Minibinder mutations against ribonucleoside-diphosphate reductase

The target is an Actinomycetes ribonucleoside-diphosphate reductase, or possibly one domain of it. Its site consists mainly of beta strands rich in arginine.

Target sequence: MTDRFADRTAPVSVPRPARRMLSTTRSFTVGQGKGYLTVARTPDGRVAGVTVRMAKQGSTLAGMLDAFSTTVTRGLQHGVPLETLVADYVGTRFEPAGPTDDPDIRQACSVMDYVGRRLALDHLPYATRAALGVLTTQERTAQQTHGNTKTPAGTWVPAGVTP

Starting 69-residue binder: SLEEKIEKLMEEYIENSENLDLWFKLMEAKVEKAKRLGSDEVEREIEYDEDTGRIIKMKYRVINPKKNQ

Structure prediction before any mutation:
Amino acid sequence: MTDRFADRTAPVSVPRPARRMLSTTRSFTVGQGKGYLTVARTPDGRVAGVTVRMAKQGSTLAGMLDAFSTTVTRGLQHGVPLETLVADYVGTRFEPAGPTDDPDIRQACSVMDYVGRRLALDHLPYATRAALGVLTTQERTAQQTHGNTKTPAGTWVPAGVTP
Amino acid sequence: SLEEKIEKLMEEYIENSENLDLWFKLMEAKVEKAKRLGSDEVEREIEYDEDTGRIIKMKYRVINPKKNQ
């Protein structure tokens, strides 16, 4: 059953609480926009909450992302697959956009494009995220070196050598 | 100090865990500490009281620290 609000996503009003929740917060910069992505996970590793918050508060974007974070988290708790959410956000376009401070996601079309890509890299299987065009820098380099773009088994990583 | 600020905010947040402004201030402070250690990431673990659902303990750590060169 759901703990309705893990970490950011909640203080939890819980009839039977999850004993432990783990979350990771990553700061990011997309274009001139700075923010924080927090992902809450159950002990078995399932993503149960996602919070995107801009560092600069009071803007329309900041308010919309706060509302979005609540909605996404409720969706996850009601069984919406993370892959589905990520597929909806990769490639979205709105400001701020542009260069990022993330070496695996050097450019982003929006904060949500960045968030979708970061979630994919951290939480989706290789085959799923590769189908969305989301690869680490090492994976892109290995792919260019080997010309292998569709290996379901992720065989492009050479044994004992960083790509 | 930044660590004293984080500890104070954690104590406040545990008692007011529905307060999103406290959550945000605490997260900002932890991320600032992470950046001082060359990282963009903080992991935290929250332990809940099984009977009440209230937070009884919160731990955090900076993950993947790197030199900012």

Initially, the binder's first strand and an adjoining loop pair with the target backbone from Arg19 to Ser27, while its second helix covers target Thr25, Tyr36 and Arg53. All structures and binding effects here are computed, not measured. Each design is built on and compared with the incumbent, the best design so far. Residues belong to the binder unless marked as the target's.

1. Problem: Ile46 shares a backbone hydrogen bond with target Met21, and loop residue Ile63 grazes target Thr24. Are aspartate in place of Ile46 and tyrosine in place of Ile63 likely to make the binder stickier? Solution: No, it is predicted to be far less sticky, and both are dropped. No reliable bound arrangement emerges, so contacts cannot explain the loss or single out either mutation.

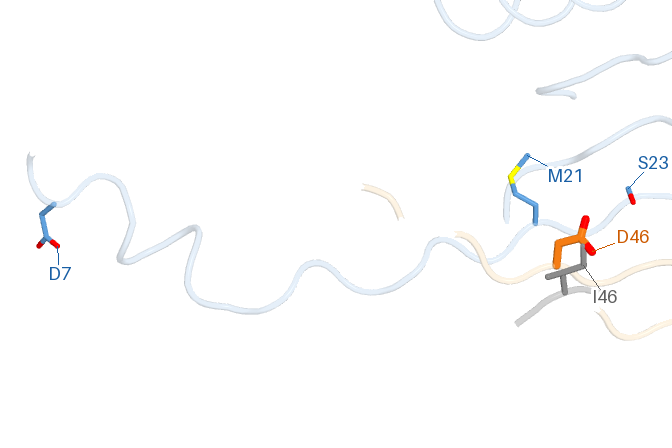
Aspartate (orange) in place of Ile46 (gray), with target Asp7, Met21 and Ser23 (blue). Throughout, dashed lines are the polar contacts of just the one model drawn; the text follows the consensus of the predictions, so the two can differ.

2. Problem: Strand residue Arg44 holds target Ser23 through backbone pairing and another hydrogen bond. Does valine in place of Arg44 hurt binding? Solution: No, it is predicted to be essentially neutral, and the incumbent stays. The binder shifts and the extra bond goes, but the backbone pairing survives, which may be what matters here.

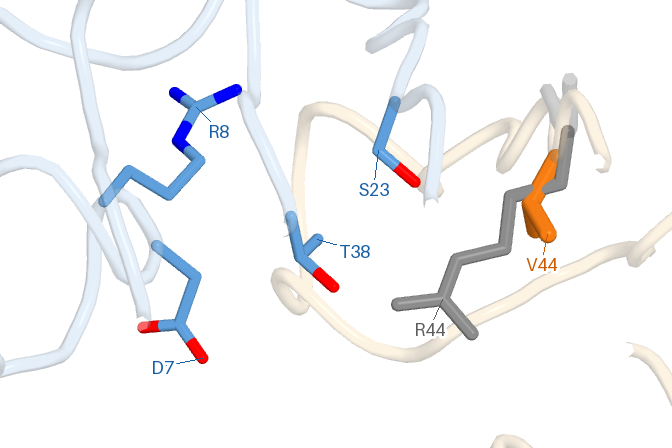
Valine in place of Arg44, with target Asp7, Arg8, Ser23 and Thr38.

3. Problem: Strand residue Glu41 lies against target Arg26, forming a salt bridge. Does alanine in place of Glu41 qualify as an improvement? Solution: It doesn't; predicted binding is flat, and it is dropped. Alanine only brushes the target, but the binder shifts and Trp23 meets target Tyr36 and Arg53, perhaps compensating.

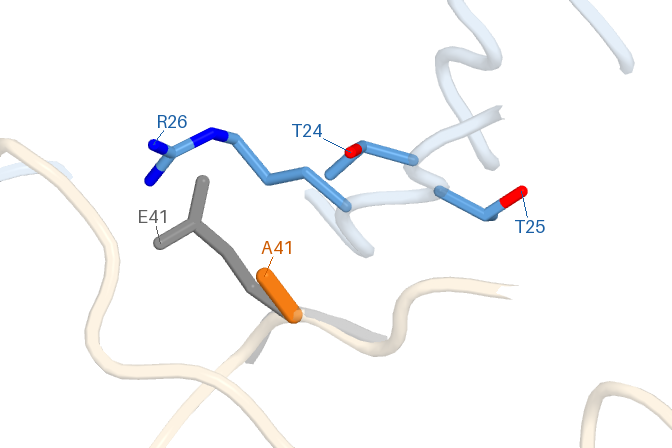
Alanine in place of Glu41, with target Thr24, Thr25 and Arg26.

4. Problem: Glu28, in the second helix, rests on target Tyr36. Is aspartate in place of Glu28 beneficial, detrimental or neutral? Solution: Beneficial, by prediction, and this becomes the incumbent. Asp28 hydrogen-bonds to target Tyr36, Trp23 settles against target Tyr36 and Arg53, and Phe24 reaches target Met54. The shorter side chain keeps its charge and probably lets the helix sit more snugly.

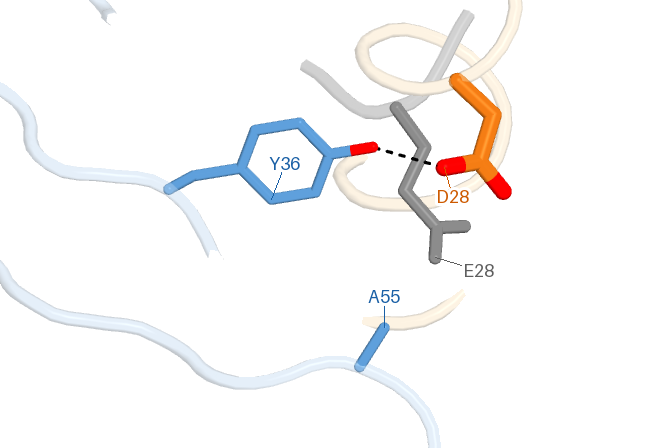
Aspartate in place of Glu28, with target Tyr36 and Ala55.

5. Problem: Strand residue Glu45 forms a salt bridge with target Arg20. Does methionine in place of Glu45 raise, lower or preserve binding? Solution: It preserves modelled binding, and the incumbent stays. Methionine lies along target Arg20 and Leu22, possibly offsetting the loss of both that bridge and one between Glu50 and target Arg19.

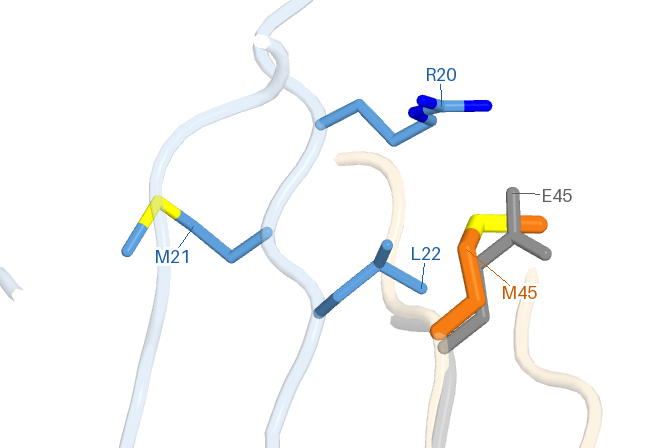
Methionine in place of Glu45, with target Arg20, Met21 and Leu22.

6. Problem: Leu20, in the second helix, leans on target Arg53, while Glu45 pairs with target Arg20. With glutamate in place of Leu20 and valine in place of Glu45, where does the design land relative to the incumbent? Solution: Below it in predicted binding, so both are dropped. The binder shifts, Glu20 forms a salt bridge with target Arg53, and Val45 touches target Arg20. An exposed charge pair may not repay lost leucine packing, though valine could also be responsible.

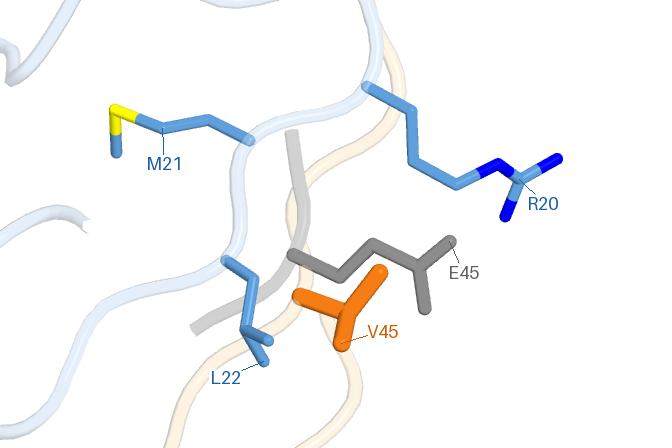
Valine in place of Glu45, with target Arg20, Met21 and Leu22.

7. Problem: Strand residue Ile46 pairs with the backbone of target Met21. Is threonine in place of Ile46 likely to make the binder stickier? Solution: No, binding is expected to be unchanged, and the incumbent stays. Threonine keeps the pairing, plausibly because its branched shape also suits strands, although Val31 and Asp40 lose target contacts.

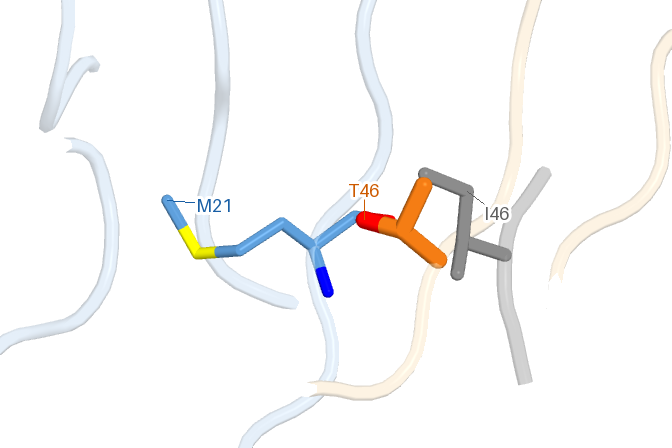
Threonine in place of Ile46, with target Met21.

8. Problem: Val31, in the second helix, sits against target Ser27 and Tyr36. Does histidine in place of Val31 hurt binding? Solution: No, it is predicted to help, and it joins the incumbent. Histidine keeps both contacts, adds target Thr25 and Arg26, and hydrogen-bonds to the backbone of target Thr25. Its larger, polar ring seems to suit this polar patch, despite a lost salt bridge between Glu50 and target Arg19.

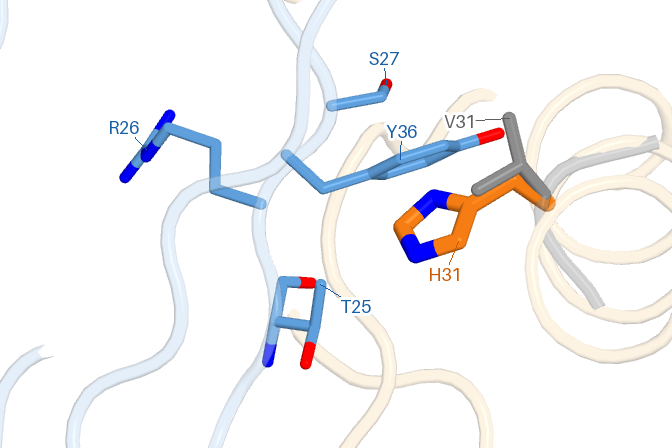
Histidine in place of Val31, with target Thr25, Arg26, Ser27 and Tyr36.

9. Problem: Phe24, in the second helix, covers target Tyr36, Arg53, Met54 and Ala55; loop residue Asp51 has no lasting contact. Does glutamine in place of Phe24, with asparagine in place of Asp51, qualify as an improvement? Solution: It doesn't; predicted binding goes down, and both are dropped. The new residues only skim the target, the binder shifts, and Asp28 loses a salt bridge to target Lys34. Lost aromatic packing is a plausible cause, but neither mutation is tested alone.

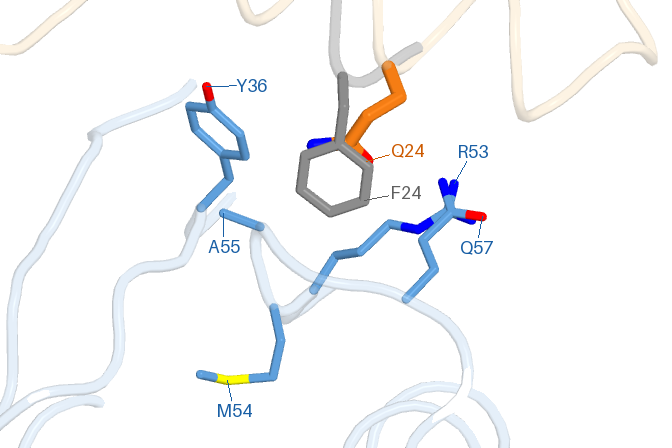
Glutamine in place of Phe24, with target Tyr36, Arg53, Met54 and Ala55.

10. Problem: Met27, in the second helix, contacts target Thr25 and Tyr36. Is asparagine in place of Met27 beneficial, detrimental or neutral? Solution: Neutral, as computed, so methionine stays. Asparagine still touches target Tyr36 and gains a backbone hydrogen bond with it, perhaps balancing the lost contact with target Thr25.

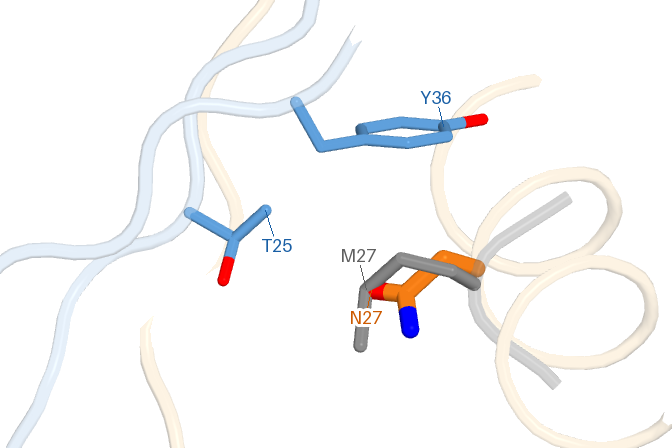
Asparagine in place of Met27, with target Thr25 and Tyr36.

11. Problem: Neither Lys8, in the first helix, nor loop residue Asn19 consistently touches the target. Do arginine in place of Lys8 and serine in place of Asn19 raise, lower or preserve binding? Solution: They preserve predicted binding and are not kept. Glu50 regains its bridge to target Arg19, but both new residues remain off the interface, which probably limits their effect.

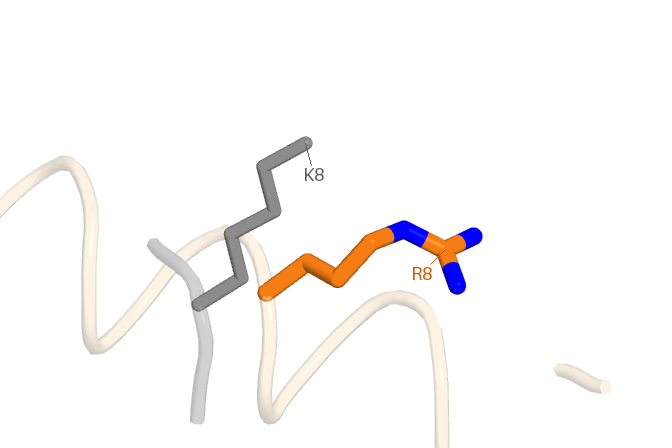
Arginine in place of Lys8, with no target residue nearby.

12. Problem: Lys8 lies off the interface. With only arginine in place of Lys8, where does the design land? Solution: On par with the incumbent in modelled binding, so lysine stays. Arginine keeps the positive charge and likewise finds no target partner.

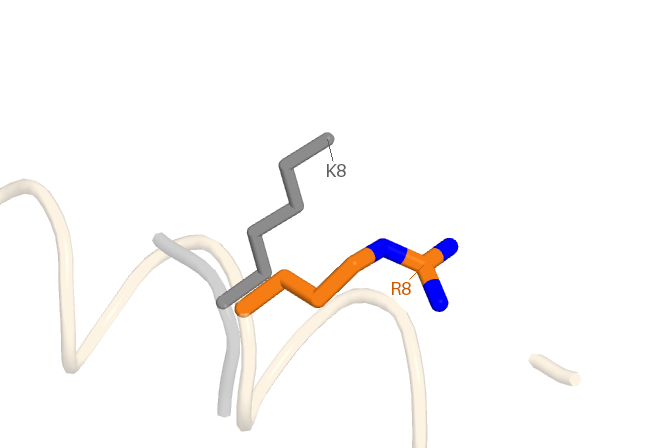
Arginine in place of Lys8, with no target residue close enough to draw.

13. Problem: Like Lys8, Lys30 in the second helix lacks a lasting target contact. Are arginine in place of Lys8 and methionine in place of Lys30 likely to make the binder stickier? Solution: Yes, it is predicted to be stickier, and both join the incumbent. Neither engages the target, although Glu50 gains contact with target Pro17 and Ala18 while Glu43 leaves target Leu22. Since Arg8 alone is neutral, Met30 probably contributes, by itself or with Arg8. The contacts do not show how.

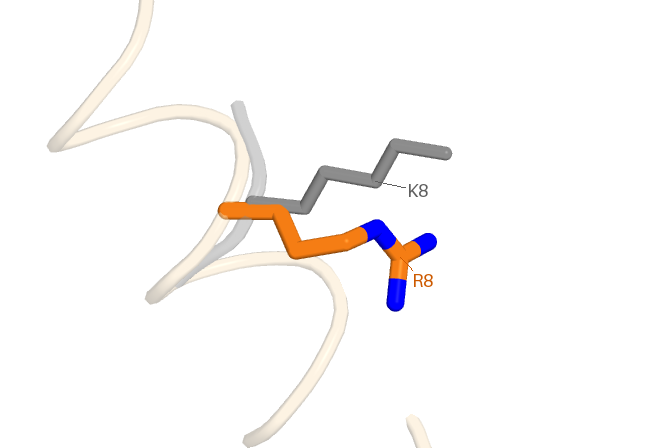
Arginine in place of Lys8, with no target residue in view.

14. Problem: Strand residue Glu47 rests against target Arg20. Does glutamine in place of Glu47 hurt binding? Solution: No, the predicted effect is essentially neutral, and the incumbent stays. Glutamine makes the same contact, suggesting that shape matters more than charge here.

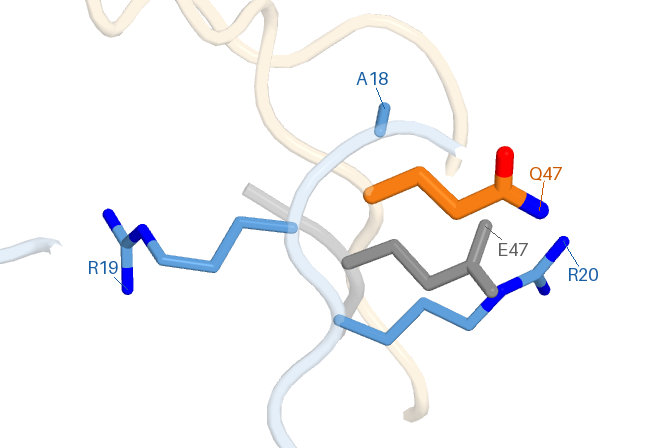
Glutamine in place of Glu47, with target Ala18, Arg19 and Arg20.

15. Problem: Glu41 lies along target Arg26 and pairs with its charge. Does phenylalanine in place of Glu41 qualify as an improvement? Solution: It doesn't; computed binding goes down, and glutamate stays. The ring touches target Arg26, but that arginine's salt bridges to positions 40 and 41 vanish, as does the His31 hydrogen bond to target Thr25. Because alanine is tolerated in an earlier incumbent, bulk disturbing the neighbors is a likelier cause than lost charge alone.

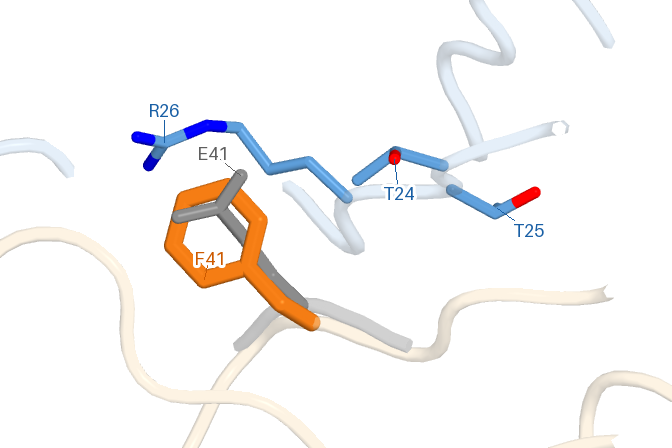
Phenylalanine in place of Glu41, with target Thr24, Thr25 and Arg26.

16. Problem: Loop residue Asp40 forms a salt bridge with target Arg26 and a backbone bond with target Ser27; Ile46 pairs with target Met21. Is asparagine in place of Asp40, with threonine in place of Ile46, beneficial, detrimental or neutral? Solution: Neutral, by prediction, and neither is kept. Both backbone pairings persist. New hydrogen bonds, from Asn40 to target Ser27 and from Arg44 to target Thr25, may offset the lost bridge.

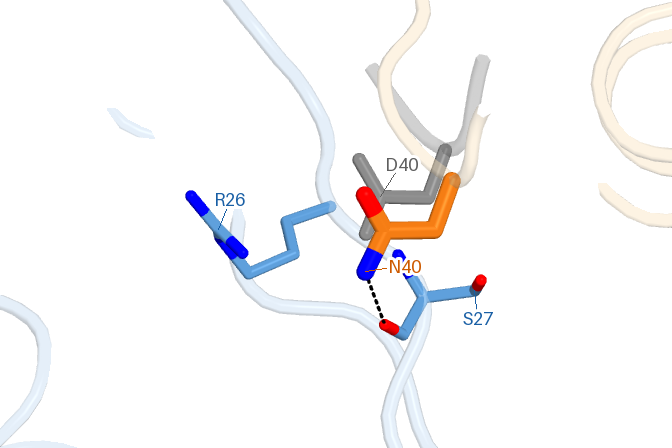
Asparagine in place of Asp40, with target Arg26 and Ser27.

The best overall is design 13, with a confidently modelled interface and far better predicted binding than the start. It carries arginine in place of Lys8, aspartate in place of Glu28, methionine in place of Lys30 and histidine in place of Val31.

Final sequence: SLEEKIERLMEEYIENSENLDLWFKLMDAMHEKAKRLGSDEVEREIEYDEDTGRIIKMKYRVINPKKNQ

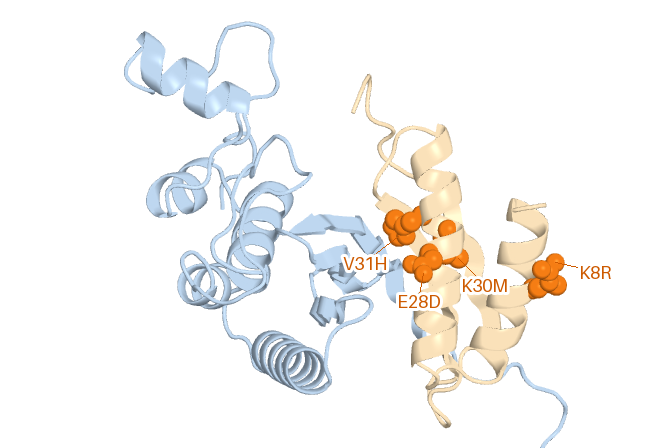
The final complex, with the target pale blue, the binder pale orange and the mutated side chains as orange spheres.

The predictions favor a binder that extends the target's sheet, with backbone hydrogen bonds from positions 40, 42, 44, 46, 48 and 50 to the target stretch from Ser27 back to Pro17. Several side chains along this edge can vary: valine is tolerated at 44, methionine at 45, threonine at 46 and glutamine at 47.

On the helix, they favor a short hydrogen-bonding acid at 28 for target Tyr36 and a polar ring at 31 for target Thr25. Leu20, Trp23 and Phe24 supply nonpolar packing around target Tyr36 and Arg53, and Met30 with Arg8 appears to help indirectly. They disfavor a bulky aromatic at 41, along with three pairs whose members are not tested separately: Glu20 with Val45, Gln24 with Asn51 and, most strongly, Asp46 with Tyr63.